Client: My target is bacterial isopentenyl-diphosphate Delta-isomerase: MRRGPGNRPRASVGSLLVSEESVVLIDEEDRELGVGEKLAVHVSGQLHRAFSVFAFNPAGELLLQRRALGKYHSPGLWTNSACGHPRPGETTEAAAARRFREELGIDAGALREVGILRYRAELADLVENELDHLLVCEVSVDPDPDPDEVVEWRFVPVAELDAWIARARETEFTAWFPPAWEIVSPALPSSRA

The starting design is a 63-residue minibinder: DELLKKVIKKQLALLKENFEKHKDQYKKSKEEAEKFFKKFSDPDKFTEEDFEEIQKFLSKFLR

Structure prediction before any mutation:
């Protein structure tokens, strides 16, 4: 049996994919309480660990992605560079590096956590209930994204991004991105503007 | 349990509808998705093993 390109969860029957779709259950202090299957956790609404990556180029511009239209959650909306859930036993930094590579086709620079967003949202009988670890990194090359994950990408200057969010927060961005940006933005080195 | 199975059926139907609407935008995963939706076309015939397989597939599309 051949594994799919990029370690995609395809081509095998059953159990090989189960651990890849597990999330870490936590309390409000990010203490690990156990493991749950991802969809079941989103049905029950149990609090679990997540991460969001904010990658900057040398000019200090934020790499945004536009989620592919085939994505179930928030299709076609703009968001941070990459996001996802740590697997059991995976550090948040390792999980972030893995998803960054999977979604954007390039390696993240050194990842640094700058905050946590307590995030809860309901969508179509699913509940996102997360502590979302916010990480920053640098990238020096343009992404080569997986087109099944990402339909568009942009490096956006911070001032332009702030104006864009102000006018289009509810219509063009994922629900988690604007509040996550409110935490990340002040934690960045100041602009040289 | 029965709540989870109900949600699985609903989420599968929504994902299938979205796939059909946007399938020209699927690249590497289009053929696999088409085979998947063909295999699970009748919710009234799903076995326990079918629900497990569908659950794993749907989980890939969560954040």
């Amino acid at each position: 049996m051949r594994r799919g390109p990029g370690n995609r969860p395809r081509a095998s029957v059953g159990s090989l994919l189960v651990s890849e779709e597990s999330v870490v259950l936590i309390d409000e202090e990010d203490r690990e309480l156990g493991v749950g299957e991802k969809l079941a956790v989103h049905v029950s609404g149990q609090l679990h660990r997540a991460f969001s990556v904010f990658a900057f180029n040398p000019a200090g511009e934020l790499l945004l992605q536009r989620r592919a239209l085939g994505k179930y959650h928030s299709p076609g909306l703009w968001t941070n560079s990459a996001c996802g859930h740590p697997r059991p036993g995976e550090t948040t930094e390792a999980a972030a590096a893995r998803r960054f590579r999977e979604e954007l086709g390039i390696d993240a620079g050194a990842l640094r956590e700058v905050g946590i967003l307590r995030y809860r949202a309901e969508l179509a009988d699913l509940v996102e209930n997360e502590l979302d670890h916010l990480l920053v990194c640098e990238v020096s090359v343009d992404p080569d994204p997986d087109p099944d994950e990402v339909v568009e990408w942009r490096f956006v200057p911070v001032a332009e991004l702030d104006a864009w969010i102000a006018r289009a927060r509810e219509t063009e961005f994922t629900a988690w991105f604007p509040p996550a940006w409110e935490i990340v933005s002040p934690a960045l080195p100041s602009s040289r503007a | 349990d029965e709540l989870l199975k109900k949600v699985i059926k609903k989420q599968l139907a929504l994902l299938k509808e979205n796939f059909e609407k946007h399938k020209d935008q699927y690249k590497k995963s289009k053929e696999e998705a088409e085979k998947f939706f063909k295999k699970f076309s009748d919710p009234d015939k799903f076995t326990e093993e079918d629900f497990e397989e569908i659950q794993k597939f749907l989980s890939k599309f969560l954040r």

How does it sit?

Consultant: Its first helix lies against target Val43, Tyr72 and Leu126. The following loop meets target Leu69 and Gly70, and the second helix begins beside target Asp146 and Asp148. The third helix covers target Glu37 through Leu39, while binder Arg63 forms salt bridges with target Glu130 and Asp132. All structures and outcomes here come from computed predictions, not measurements.

Client: With that as the baseline, would you expect Lys28Arg + Gln55His + Ser59Tyr to help the binder engage?

Consultant: No, this step should greatly hinder engagement. Originally, binder Lys28 pairs with target Asp146, and binder Gln55 and Ser59 hydrogen-bond to target Glu37. The variant cannot be placed reliably, so crowding by the tyrosine is only a guess.

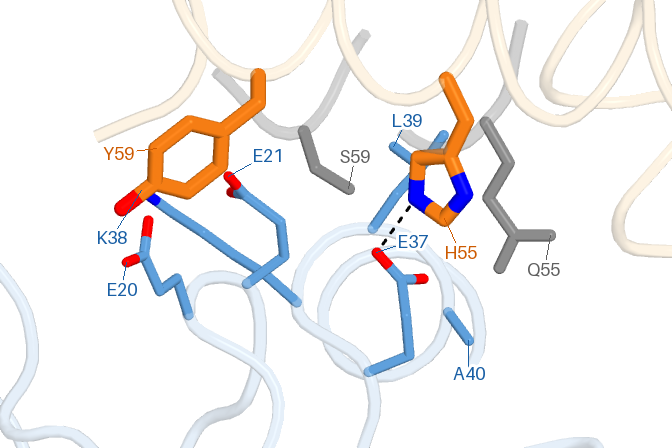
Ser59Tyr and Gln55His, with old side chains gray and new ones orange, near target Glu21, Glu37, Lys38 and Leu39 in blue. Throughout, dashed lines are the polar contacts of just the one model drawn; the text goes by what most predictions agree on, which may be fewer bonds.

Client: Is Gln11Glu + Leu15Phe deleterious to binding?

Consultant: No, it is predicted to be advantageous and becomes the baseline. Binder position 11 keeps target Leu126 but loses target Tyr72 and a bond to Ala124's backbone, and now carries negative charge near target Asp125. Binder Phe15 retains target Tyr72, and binder Asn18 gains a bond to target Lys71's backbone. Aromatic packing may outweigh the repulsion, though neither edit is isolated.

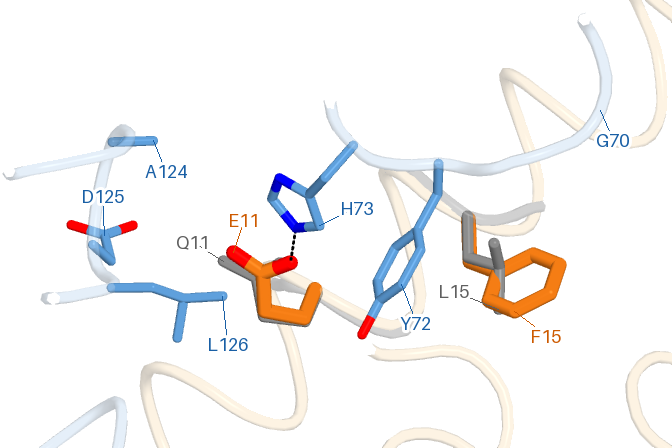
Gln11Glu and Leu15Phe near target Tyr72, Asp125 and Leu126.

Client: Is Val7Tyr worth pursuing?

Consultant: No, it is expected to bind worse. Either residue touches target Val43 and Asp125, but binder Leu3 loses Val43, perhaps displaced by the larger ring.

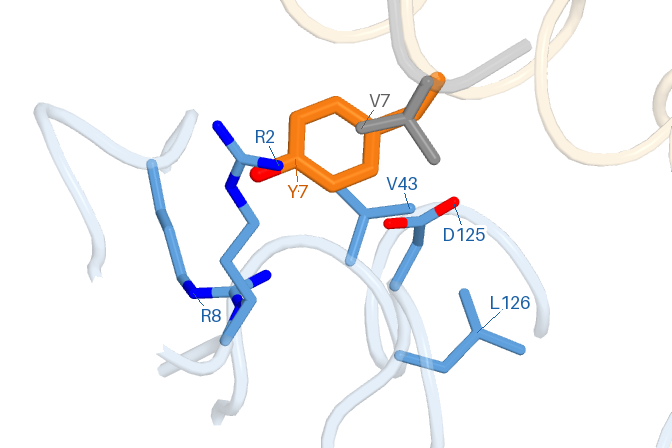
Val7Tyr beside target Val43 and Asp125.

Client: Suppose I claim Glu11Lys + Phe61Leu beats the baseline. Do you agree?

Consultant: I disagree; predicted binding is worse. Binder Lys11 still meets target Leu126, and binder Leu61 still meets target Tyr72, but binder Asn18 loses its bond to target Lys71. Removing the repulsion with target Asp125 brings no net benefit in this pairing.

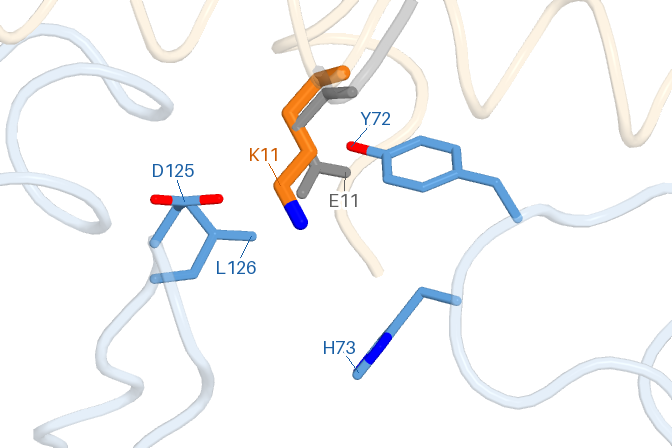
Glu11Lys near target Asp125 and Leu126.

Client: How do you rate Asn18Arg + His22Asn + Gln25Lys: helps, hurts or neutral?

Consultant: It hurts badly in the prediction. Binder position 18 trades hydrogen bonds to the backbone of target Gly70 and Lys71 for contact with target Tyr72, which binder Phe15 loses. Binder Lys25 keeps target Leu69, while binder Asn22 slips away. The long arginine may compete with Phe15.

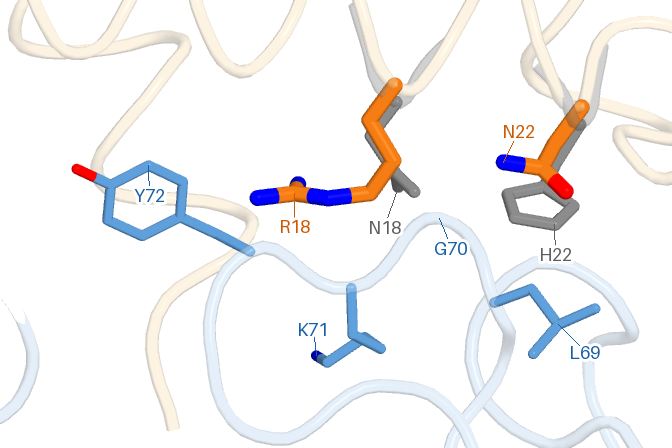
Asn18Arg and His22Asn along target Leu69 through Tyr72.

Client: Should Glu11Ile + Phe15Val + Lys28Met help engagement?

Consultant: No, it should hinder it severely. In the baseline, these positions meet target Leu126, Tyr72 and Asp146, respectively. No dependable arrangement emerges for the variant, so I cannot apportion blame.

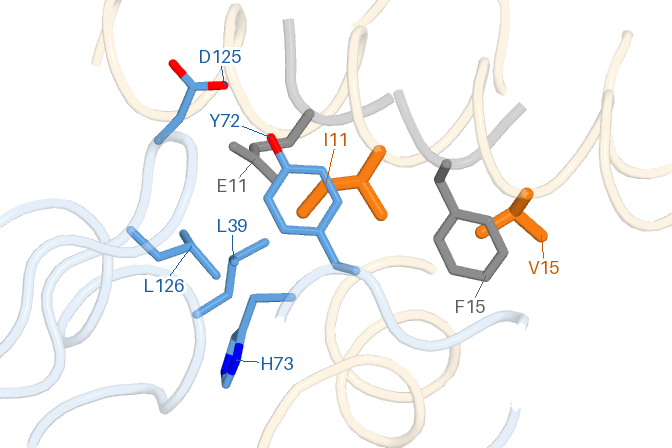
Glu11Ile and Phe15Val with target Tyr72 and Leu126.

Client: Is Lys28Glu + Leu58Ile deleterious?

Consultant: Yes, it is modelled as deleterious. Binder position 28 swaps its salt bridge for likely repulsion from target Asp146 and Asp148. Binder position 58 stays against target Leu39 but loses its backbone hydrogen bond to target Tyr72. Either could contribute.

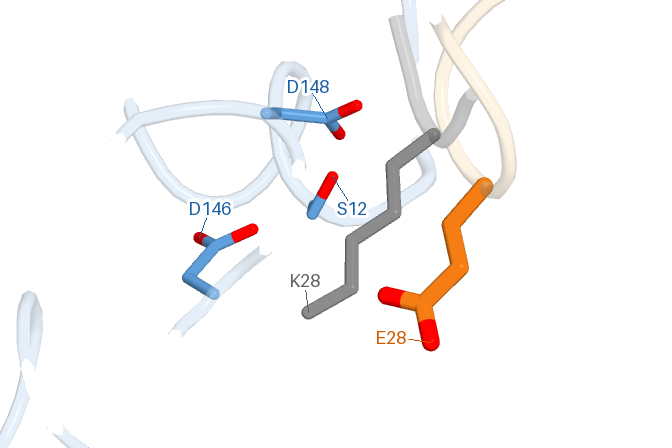
Lys28Glu beside target Asp146 and Asp148.

Client: Is Asn18Met + Lys27Thr + Leu62Tyr a step worth pursuing?

Consultant: No, it should bind worse. Binder Met18 touches target Pro75 instead of bonding to the target backbone, and binder Thr27 keeps target Asp148 but loses Pro147. Binder Tyr62 gives up target Leu39 while reaching Tyr72, His73 and Leu126. That wider reach apparently does not offset the losses.

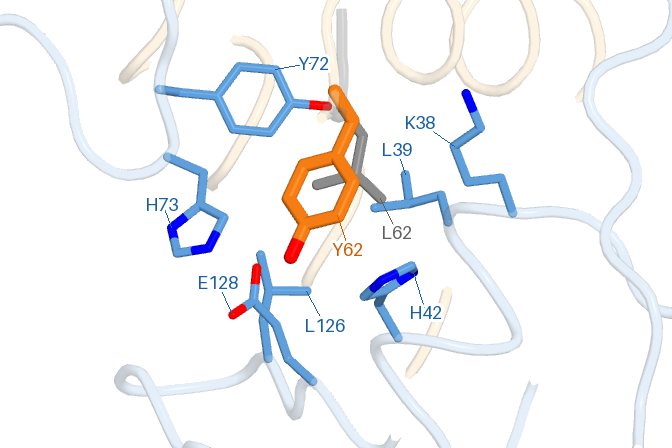
Leu62Tyr among target Lys38, Leu39, His42, Tyr72 and His73.

Client: Agree or disagree: His22Asn alone binds better than the baseline?

Consultant: Disagree; it is predicted to be about equal, so binder His22 stays. Both side chains rest against target Leu69. This suggests the earlier setback involving His22Asn needed at least one of its companion edits.

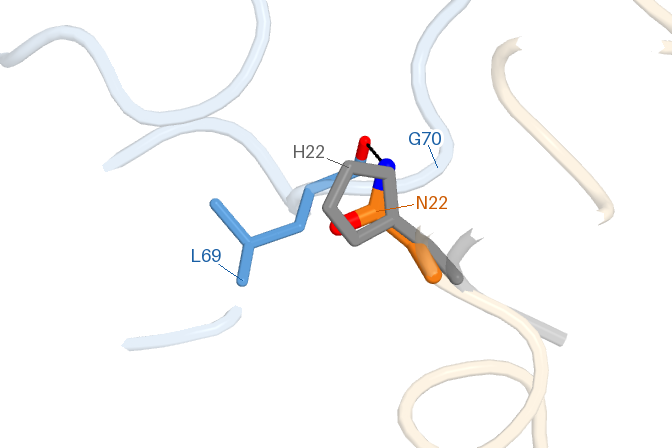
His22Asn beside target Leu69 and Gly70.

Client: Does Leu62Glu help, hurt or make no difference?

Consultant: It is computed to hurt greatly. Binder Leu62 nestles among target Lys38, Leu39 and His42. Glutamate keeps only Lys38 of these, adding a backbone hydrogen bond, and lies near target Glu128. Binder Phe15 also loses target Tyr72. A partly greasy site with an acidic neighbour probably disfavors negative charge.

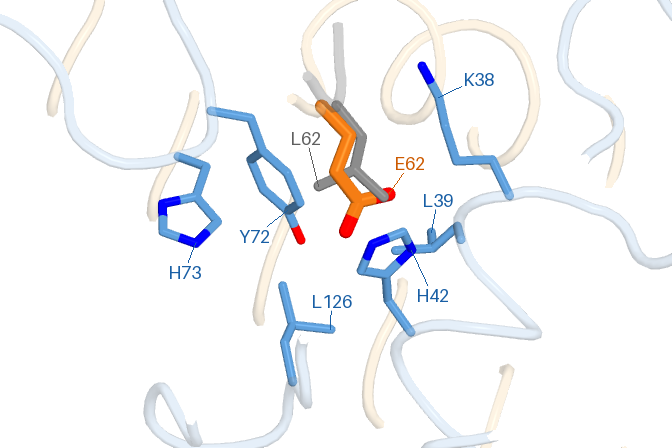
Leu62Glu among target Lys38, Leu39 and His42.

Client: Would you expect Gln55Ile to help?

Consultant: No, it should strongly hinder engagement. Isoleucine still touches target Glu37 and Leu39 but cannot make glutamine's hydrogen bond to Glu37. Elsewhere, binder Leu3, Asn18 and Leu62 lose target Val43, Lys71 and His42, respectively, suggesting a broader shift.

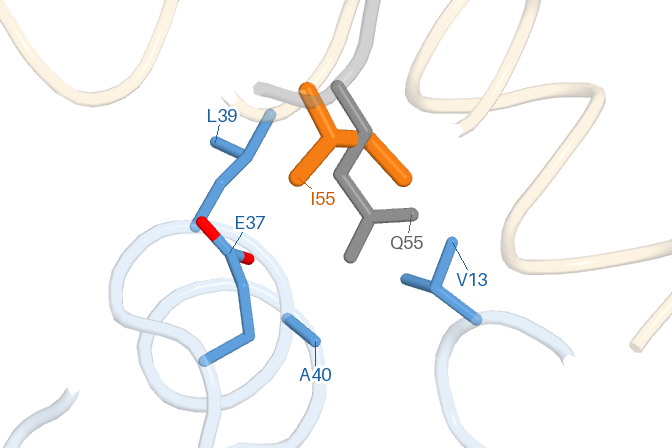
Gln55Ile beside target Glu37 and Leu39.

Client: Is Leu3Lys + Lys27His + Gln55Met deleterious?

Consultant: No, it is predicted to be advantageous, and all three edits enter the baseline. Binder Lys3 only grazes target Val43, binder His27 preserves contacts with target Pro147 and Asp148, and binder Asn18 trades target Lys71 for Tyr72. Binder Met55 lies against target Glu37 and Leu39 without the hydrogen bond, so isoleucine's trouble may be its branched shape. No single edit can take the credit.

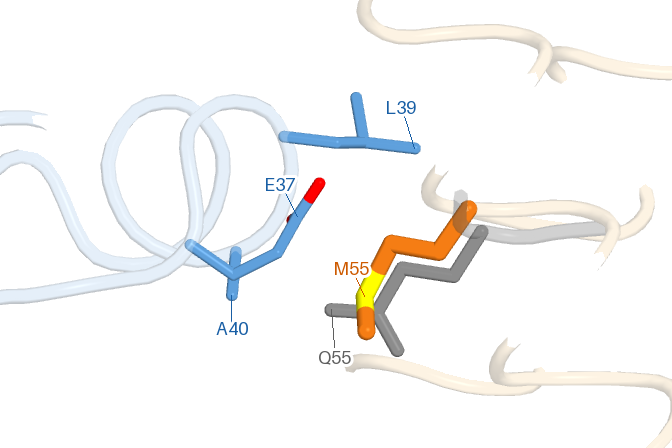
Gln55Met beside target Glu37, Leu39 and Ala40.

Client: Is Gln25Ala worth pursuing?

Consultant: Yes, it is expected to bind better and becomes the baseline. Alanine touches target Leu69 just as glutamine does, so the contacts do not explain the gain.

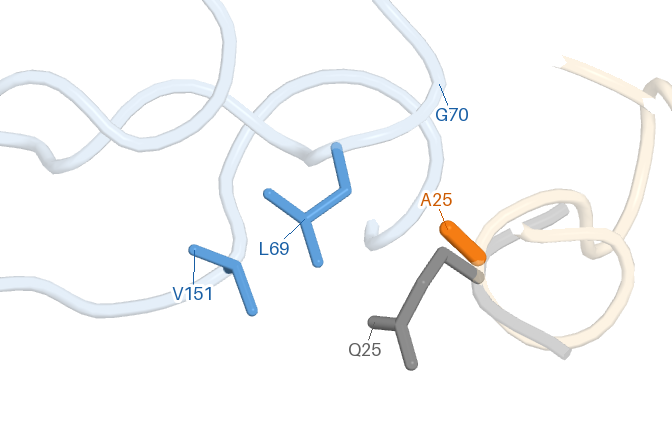
Gln25Ala near target Leu69 and Gly70.

Client: Suppose I claim Asn18His + Tyr26Phe improves on that baseline. Do you agree?

Consultant: I disagree; modelled binding is far worse. Binder His18 still bonds to the target backbone but exchanges target Tyr72 for Pro75. Binder Phe26, lacking the hydroxyl, loses the hydrogen bond to target Gly70. Binder Glu11 also loses a bond it makes to target His73 in this baseline.

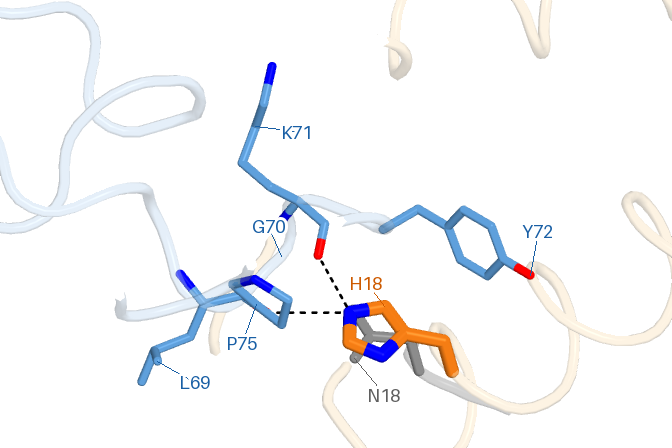
Asn18His near target Leu69, Lys71, Tyr72 and Pro75.

Client: How do you rate Tyr26Phe + Ser41Pro + Ser59Gly?

Consultant: It hurts, by prediction. Binder Phe26 again lacks the bond to target Gly70, while position 41 has no consistent target contact either way. Binder Gly59 retains only its backbone bond to target Lys38, shedding serine's bonds to target Glu37 and Leu39. The lost hydrogen bonds plausibly matter.

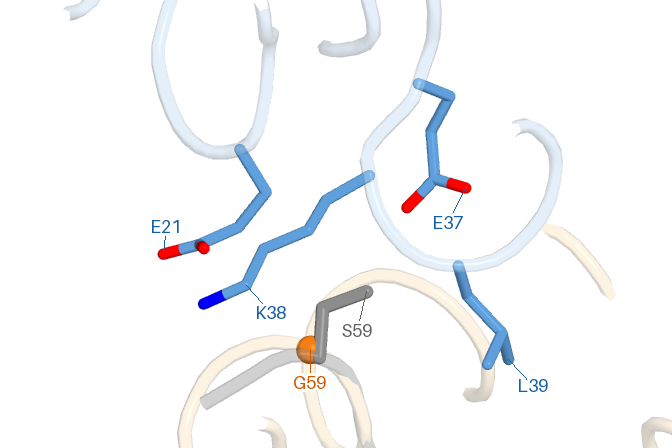
Ser59Gly beside target Glu21, Glu37, Lys38 and Leu39.

Client: Would you expect Phe15Ile to help engagement?

Consultant: No, it should hinder it greatly. Isoleucine still reaches target Tyr72, but binder Asn18 loses that residue and binder Glu11 loses target His73. The phenylalanine ring may organize this whole patch.

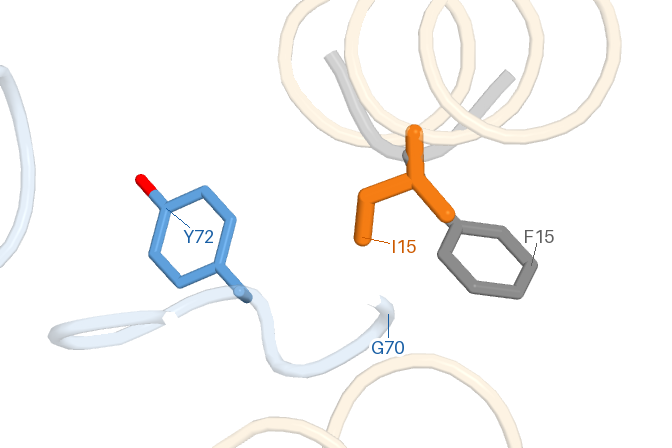
Phe15Ile near target Gly70 and Tyr72.

Client: Which design comes out best overall?

Consultant: The one carrying Leu3Lys + Gln11Glu + Leu15Phe + Gln25Ala + Lys27His + Gln55Met, predicted to bind far better than the start, with a confidently modelled interface: DEKLKKVIKKELALFKENFEKHKDAYHKSKEEAEKFFKKFSDPDKFTEEDFEEIMKFLSKFLR

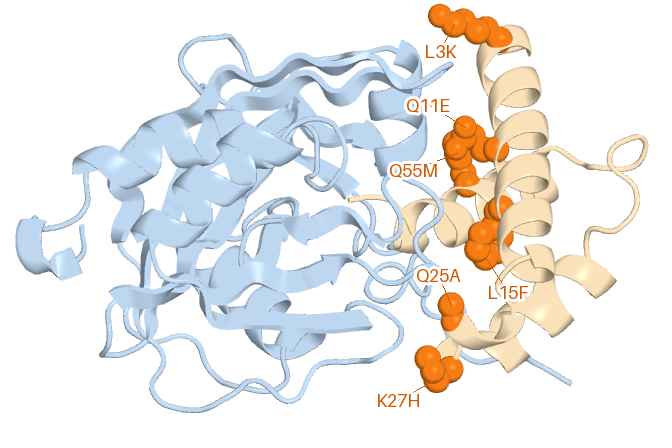
The final complex, with the target pale blue, the binder pale orange and side chains changed from the start as orange spheres.

Client: What does this target want from a binder?

Consultant: The predictions favor aromatic Phe15 on the binder against target Tyr72, nonpolar Leu62 beside target Lys38 and Leu39, compact Val7 at target Val43, and small Ala25 at target Leu69. Single edits support each choice.

Combined steps more tentatively favor binder Glu11, which ends up bonded to target Tyr72 and His73, and flexible Met55 over target Leu39. They also support hydrogen bonding from binder Asn18, Tyr26 and Ser59, and positive Lys28 facing target Asp146. Binder Arg63 keeps its salt bridges, though no edit tests it.

On the binder, the predictions argue against isoleucine at 15 or 55, tyrosine at 7, and negative charge at 62 and probably 28.